# Reading the interface of a minibinder against sigma-24

A phenylalanine stands out on the target, its aromatic ring set among the leucines, isoleucines and methionine of a helical surface that also carries acidic and basic side chains. The surface belongs to RNA polymerase subunit sigma-24 from Actinomycetes, and the binder is a helical miniprotein of 64 residues.

Target sequence: MVDFEIQELGTRLASGDKAALAESYERWGALIHTVALRSLGNAEEAADVTQNTFISAWNSRANFNPEAGPVPAWLVGIARRRIADTYRRTSRQREMAVAEVHEPSTASPVRFEPNPDQVVDQVILADELDQLGDPAGHIMRLAFYEDLTHQQISERLELPLGTVKSHIKRSLSKMRIRLEVTHAAL

Starting binder sequence: MTRLERLRIYLALYIKAALIMPDDPEFKEALKKALKLFKEADPNEEYADLVEMAEERVKEVDSR

All structures here are computed, and each mutation's effect is inferred from a model's assessment of the interface, not measured. Each variant is made from, and compared with, the best design so far, called the baseline.

## R8M

Replacing the binder's R8, in helix 1, with methionine has a negative predicted effect. The arginine lies against target D117 and forms a salt bridge with target D121. Methionine is also long and flexible, but offers these acids no positive charge. The variant cannot be placed reliably on the target, so the lost charge pairing is only a likely explanation. R8 stays.

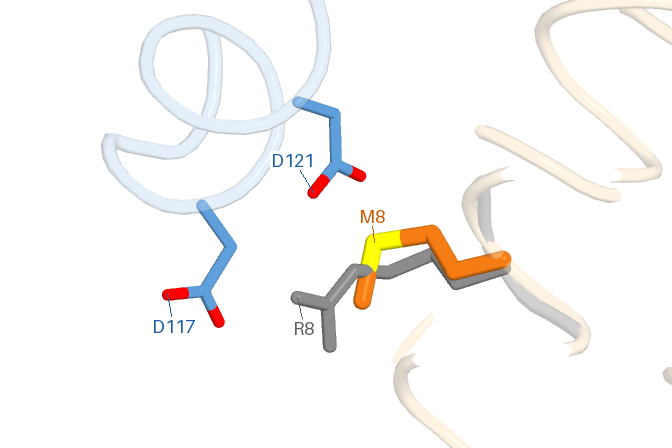
R8M laid onto the earlier design's pose beside target D117 and D121, with the old side chain gray, the new one orange and target residues blue. Here and below, any dashes link polar atoms that lie close in one sampled model; some don't hold up in repeat predictions, and the text doesn't count them.

## L13F

With L13F, in helix 1, predicted affinity rises sharply. Leucine contacts target L125, F144, M175 and R176. Phenylalanine keeps F144, M175 and R176, and reaches target L172 and L179 in place of L125. The larger ring probably fills this mostly hydrophobic surface more completely. Nearby, binder K16 gains a salt bridge with target D147, while binder I9 leaves target L179. This variant becomes the baseline.

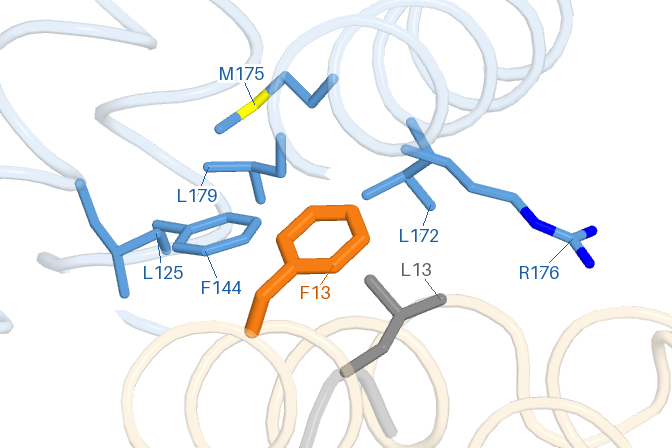
L13F among target L125, F144, L172, M175, R176 and L179.

## Y14N

The helix 1 mutation Y14N gives a better predicted binder. Tyrosine rests against target R176 and hydrogen-bonds to it, whereas asparagine hardly reaches it. Binder Y10, one helical turn away, now settles against that arginine. The smaller residue may leave its neighbors room for a better arrangement, outweighing the loss of its own contacts. N14 is carried forward.

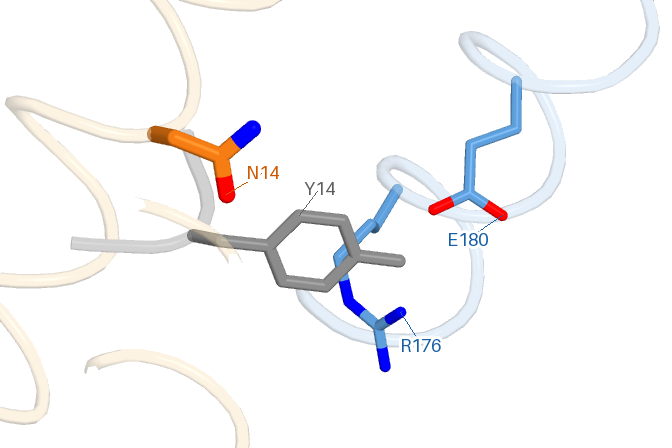
Y14N near target R176 and E180.

## K16W

Computed binding goes down when K16, in helix 1, becomes tryptophan. Lysine lies along target F144, hydrogen-bonds to its backbone and pairs with target D147. Tryptophan gives up these polar interactions for hydrophobic contact with target V120, M140, F144 and L172. The whole binder shifts, and its R8 loses target D117. The added hydrophobic contact apparently does not repay these losses, and K16 is retained.

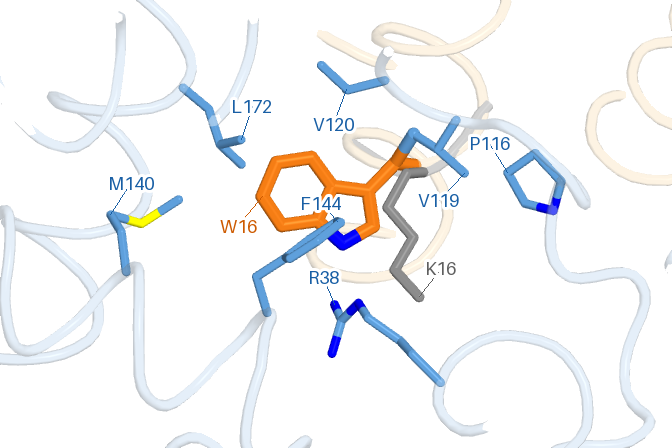
K16W, with the old binder laid onto the new pose, among target residues including V120, M140, F144 and L172.

## E26W

The variant carrying E26W, in helix 2, is expected to be a weaker binder. Glutamate forms a salt bridge with target R176. Tryptophan still touches that arginine, along with target S173, but cannot balance its charge. An aromatic ring can stack well on arginine, yet here the acid seems the better partner. The baseline keeps E26.

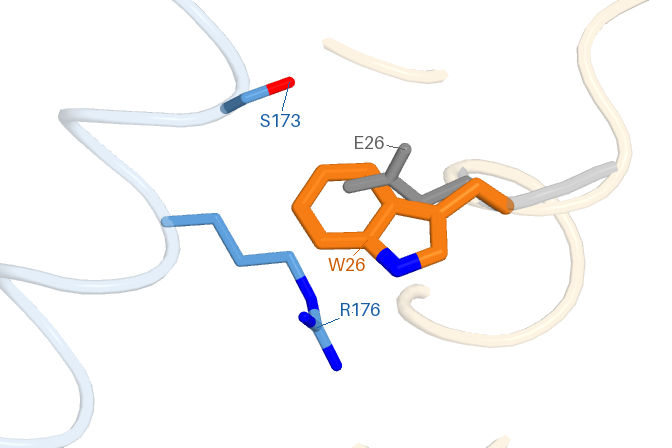
E26W beside target S173 and R176, with the old binder laid onto the new pose.

## D49Q

D49Q, in helix 3, leaves predicted affinity essentially unchanged. Neither aspartate nor glutamine makes a lasting contact with the target, which probably explains why removing the charge matters so little. The mutation is not kept.

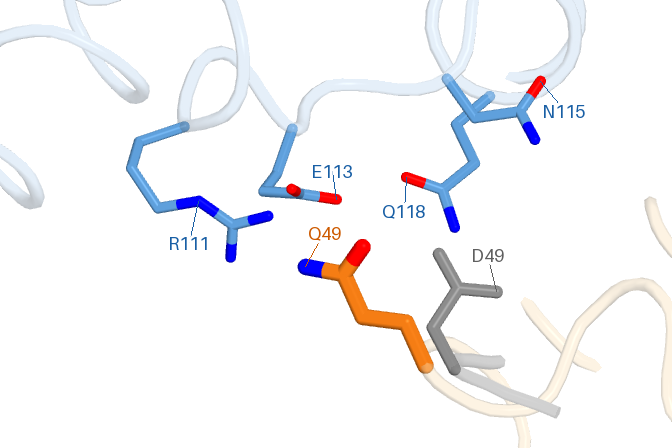
D49Q shown with target R111, E113, N115 and Q118.

## K16G

Putting glycine in place of binder K16 makes a poorer predicted binder. The salt bridge to target D147 and the hydrogen bond to the backbone of target F144 disappear, leaving only a glancing contact with F144. Glycine also tends to destabilize helices. Since a very large and a very small replacement both do worse, lysine's polar interactions look more relevant than size alone. K16 remains.

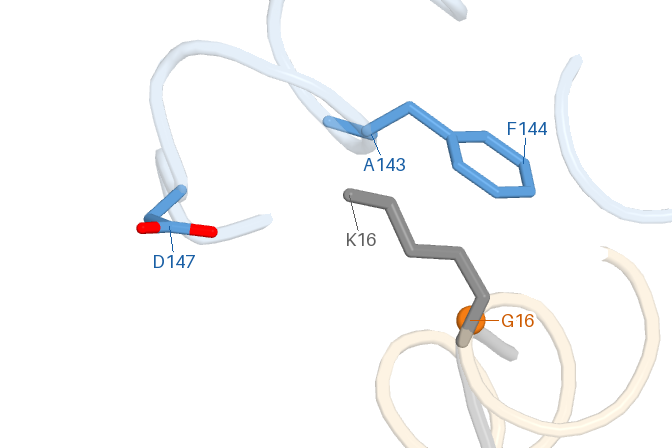
K16G beside target A143, F144 and D147.

## A12R

The predicted effect of A12R, in helix 1, is positive. Alanine has no consistent contact with the target. Arginine reaches across to target Q118 and D121 and forms a salt bridge with the latter, although binder Y47 no longer rests against target D117. The gain plausibly comes from bringing another positive charge to this acidic patch from a previously unused position. R12 joins the baseline.

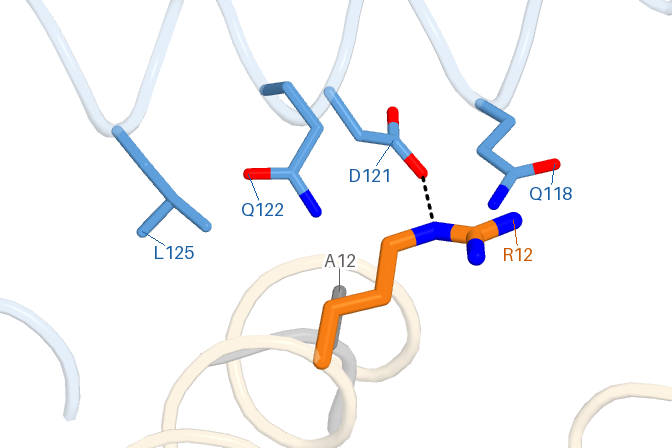
A12R with target Q118, D121, Q122 and L125.

## N14Y

Predicted affinity falls with N14Y, which restores the starting tyrosine in helix 1. The ring regains its contact and hydrogen bond with target R176, while binder Y10 loses its packing there and binder R8 loses a salt bridge to target D117. This mirrors Y14N and suggests that tyrosine makes its contacts at other residues' expense. An extra hydrogen bond need not improve the interface as a whole. N14 stays.

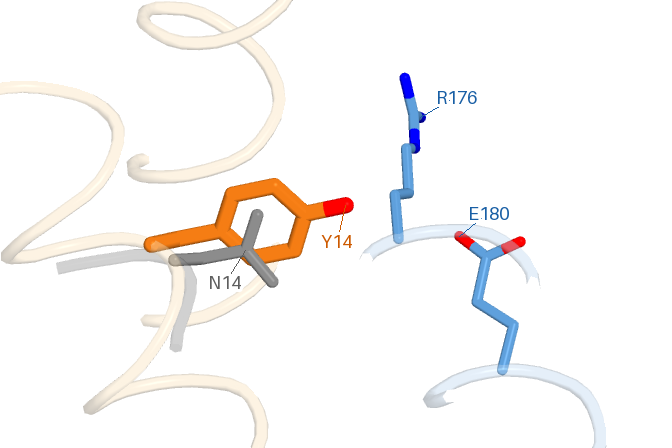
N14Y near target R176 and E180.

## E5D and Y10Q

When E5D and Y10Q are made together in helix 1, computed binding goes up. Neither acid at binder position 5 holds a contact with the target. At position 10, tyrosine touches target R176, L179 and E180 and hydrogen-bonds to E180, whereas glutamine simply lies against E180. Binder M21 gains contact with target L172.

These contacts do not readily explain the improvement, and neither mutation can be credited alone. The result does suggest that the tyrosine's contact with target R176 is dispensable. Both mutations are carried forward.

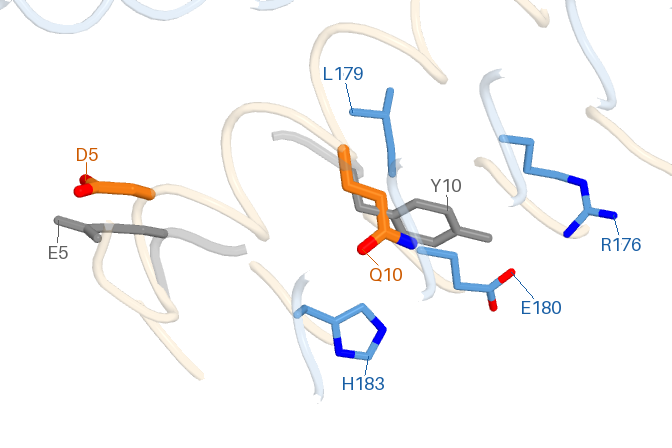
Y10Q and E5D, shown with target R176, L179, E180 and H183.

## R8K

Exchanging binder R8 for lysine yields a poorer predicted binder. Arginine lies against target D117 and pairs with target D121. Lysine forms salt bridges with both, but loses the packing. Taken with R8M, this suggests that neither length nor charge is enough, and that arginine's broad, flat guanidinium group suits the site. The baseline keeps R8.

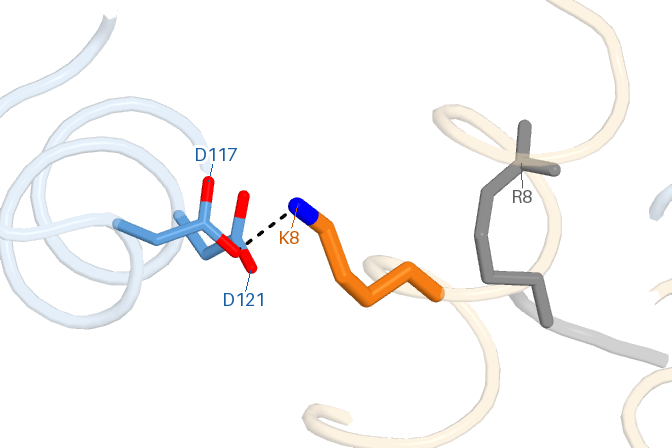
R8K beside target D117 and D121.

## F13Q and I20A

The helix 1 pair F13Q and I20A has a strongly negative predicted effect. In the baseline, F13 contacts target L125, F144, L172, M175, R176 and L179. Binder I20 covers target A143, F144 and L172, and its backbone hydrogen-bonds to target H150.

The variant has no dependable modelled position, so its contacts cannot be read. Making one side chain polar and shortening the other probably strips away much of the interface's hydrophobic core, though their shares of the loss cannot be separated. Neither mutation is kept.

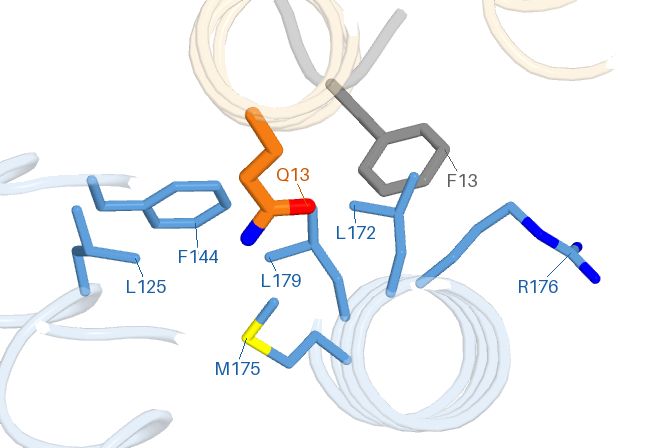
F13Q with target L125, F144, L172, M175, R176 and L179.

## Y47F

Computed binding holds about level with Y47F, in a binder loop. Tyrosine hydrogen-bonds to target D117, and phenylalanine, lacking the hydroxyl, rests against the same residue. The hydrogen bond may be worth little because water can supply a similar one. Y47 stays.

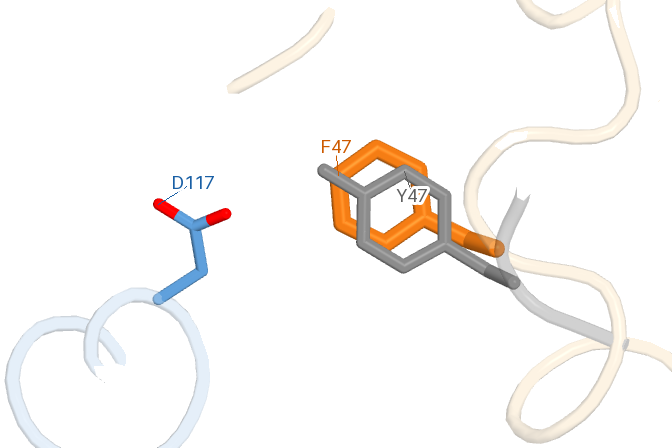
Y47F next to target D117.

## K16R and E26A

Combining K16R in helix 1 with E26A in helix 2 is expected to give a weaker binder. Arginine preserves lysine's interactions and adds a hydrogen bond to the backbone of target A143. Alanine forfeits glutamate's salt bridges to target K169 and R176 and its hydrogen bond to target S173. Losing the acid is the likelier cause, consistent with E26W, but neither mutation is tested alone. The baseline is unchanged.

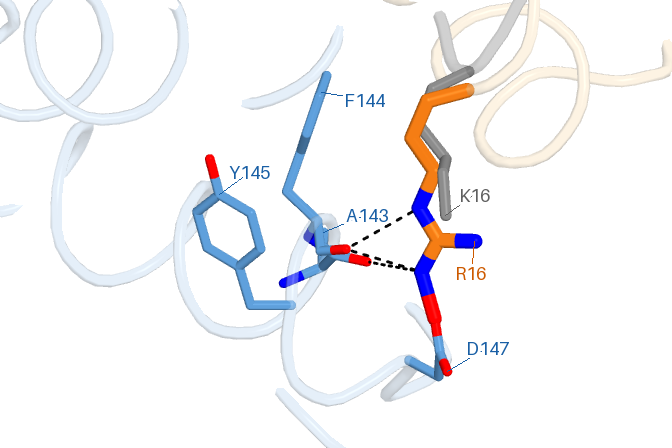
K16R beside target A143, F144, Y145 and D147.

## M1Y and A17G

With M1Y at the binder's N terminus and A17G in helix 1, predicted affinity falls. Tyrosine makes fuller contact with target I124, which methionine only grazes. Glycine removes the methyl group that sits against target L172, and contacts also shift at binder D24, E26 and F27. A small cavity or a more flexible helix could account for the decline, but the tyrosine may also contribute. Both mutations are dropped.

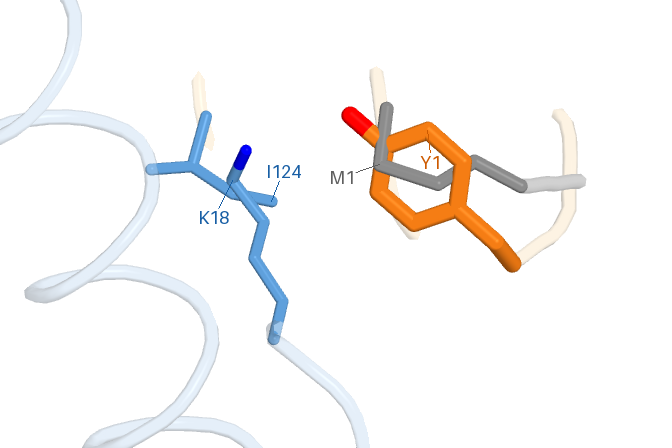
M1Y shown with target K18 and I124.

## F27Y

F27Y, in helix 2, has a negative predicted effect. Phenylalanine contacts target L172, S173 and R176, and tyrosine retains only L172. Binder A17 also loses target L172, and binder M21 loses target I168 and K169. The added hydroxyl may fit poorly in this close packing and displace its neighbors. F27 is retained.

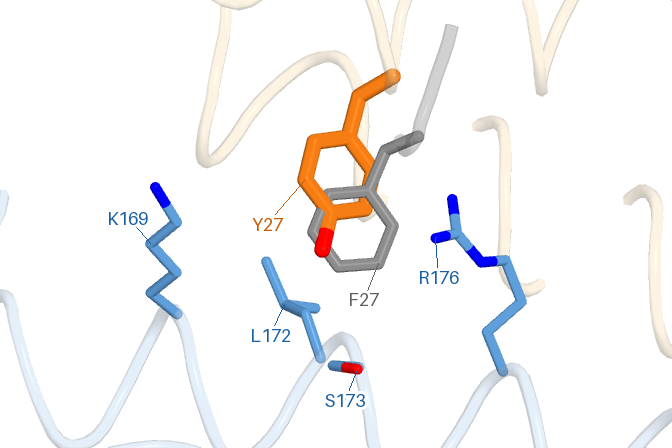
F27Y among target K169, L172, S173 and R176.

## The design with E5D, Y10Q, A12R, L13F and Y14N

The best design overall carries these five mutations and is expected to be a much stronger binder than the starting sequence.

Final binder sequence: MTRLDRLRIQLRFNIKAALIMPDDPEFKEALKKALKLFKEADPNEEYADLVEMAEERVKEVDSR

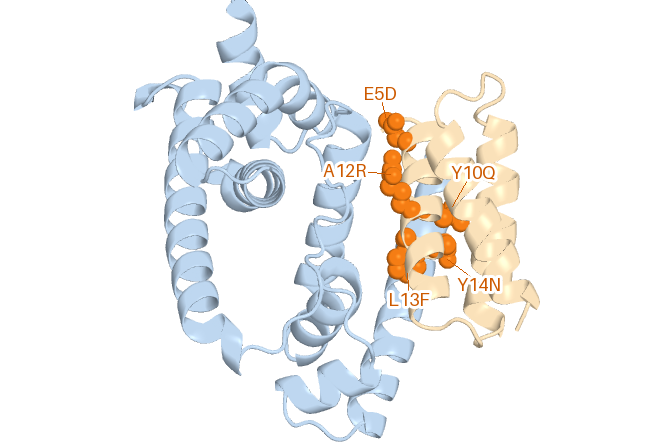
The whole final complex, with the target pale blue, the binder pale orange and the side chains that differ from the start as orange spheres.

## What this target wants from a binder

The predictions favor a helix that presents a hydrophobic face to the surface around target F144 and L172. Phenylalanine at binder position 13 has the clearest support. Binder I9, A17, I20 and M21 extend that face, though their individual contributions are untested, and position 27 does better with phenylalanine than with tyrosine.

Around this core, the predictions favor complementary charges. Arginines at binder positions 8 and 12 pair with target D121, lysine at 16 reaches target D147 and the backbone of target F144, and glutamate at 26 engages target K169 and R176. At binder position 14, asparagine is preferred to tyrosine, while the mutations tried at 47 and 49 make little difference.

The changes to avoid, according to these models, are replacing binder R8 even with lysine, trading the salt bridges at 16 or 26 for aromatic bulk, putting glycine on the contact face of helix 1, and making the hydrophobic core smaller and more polar.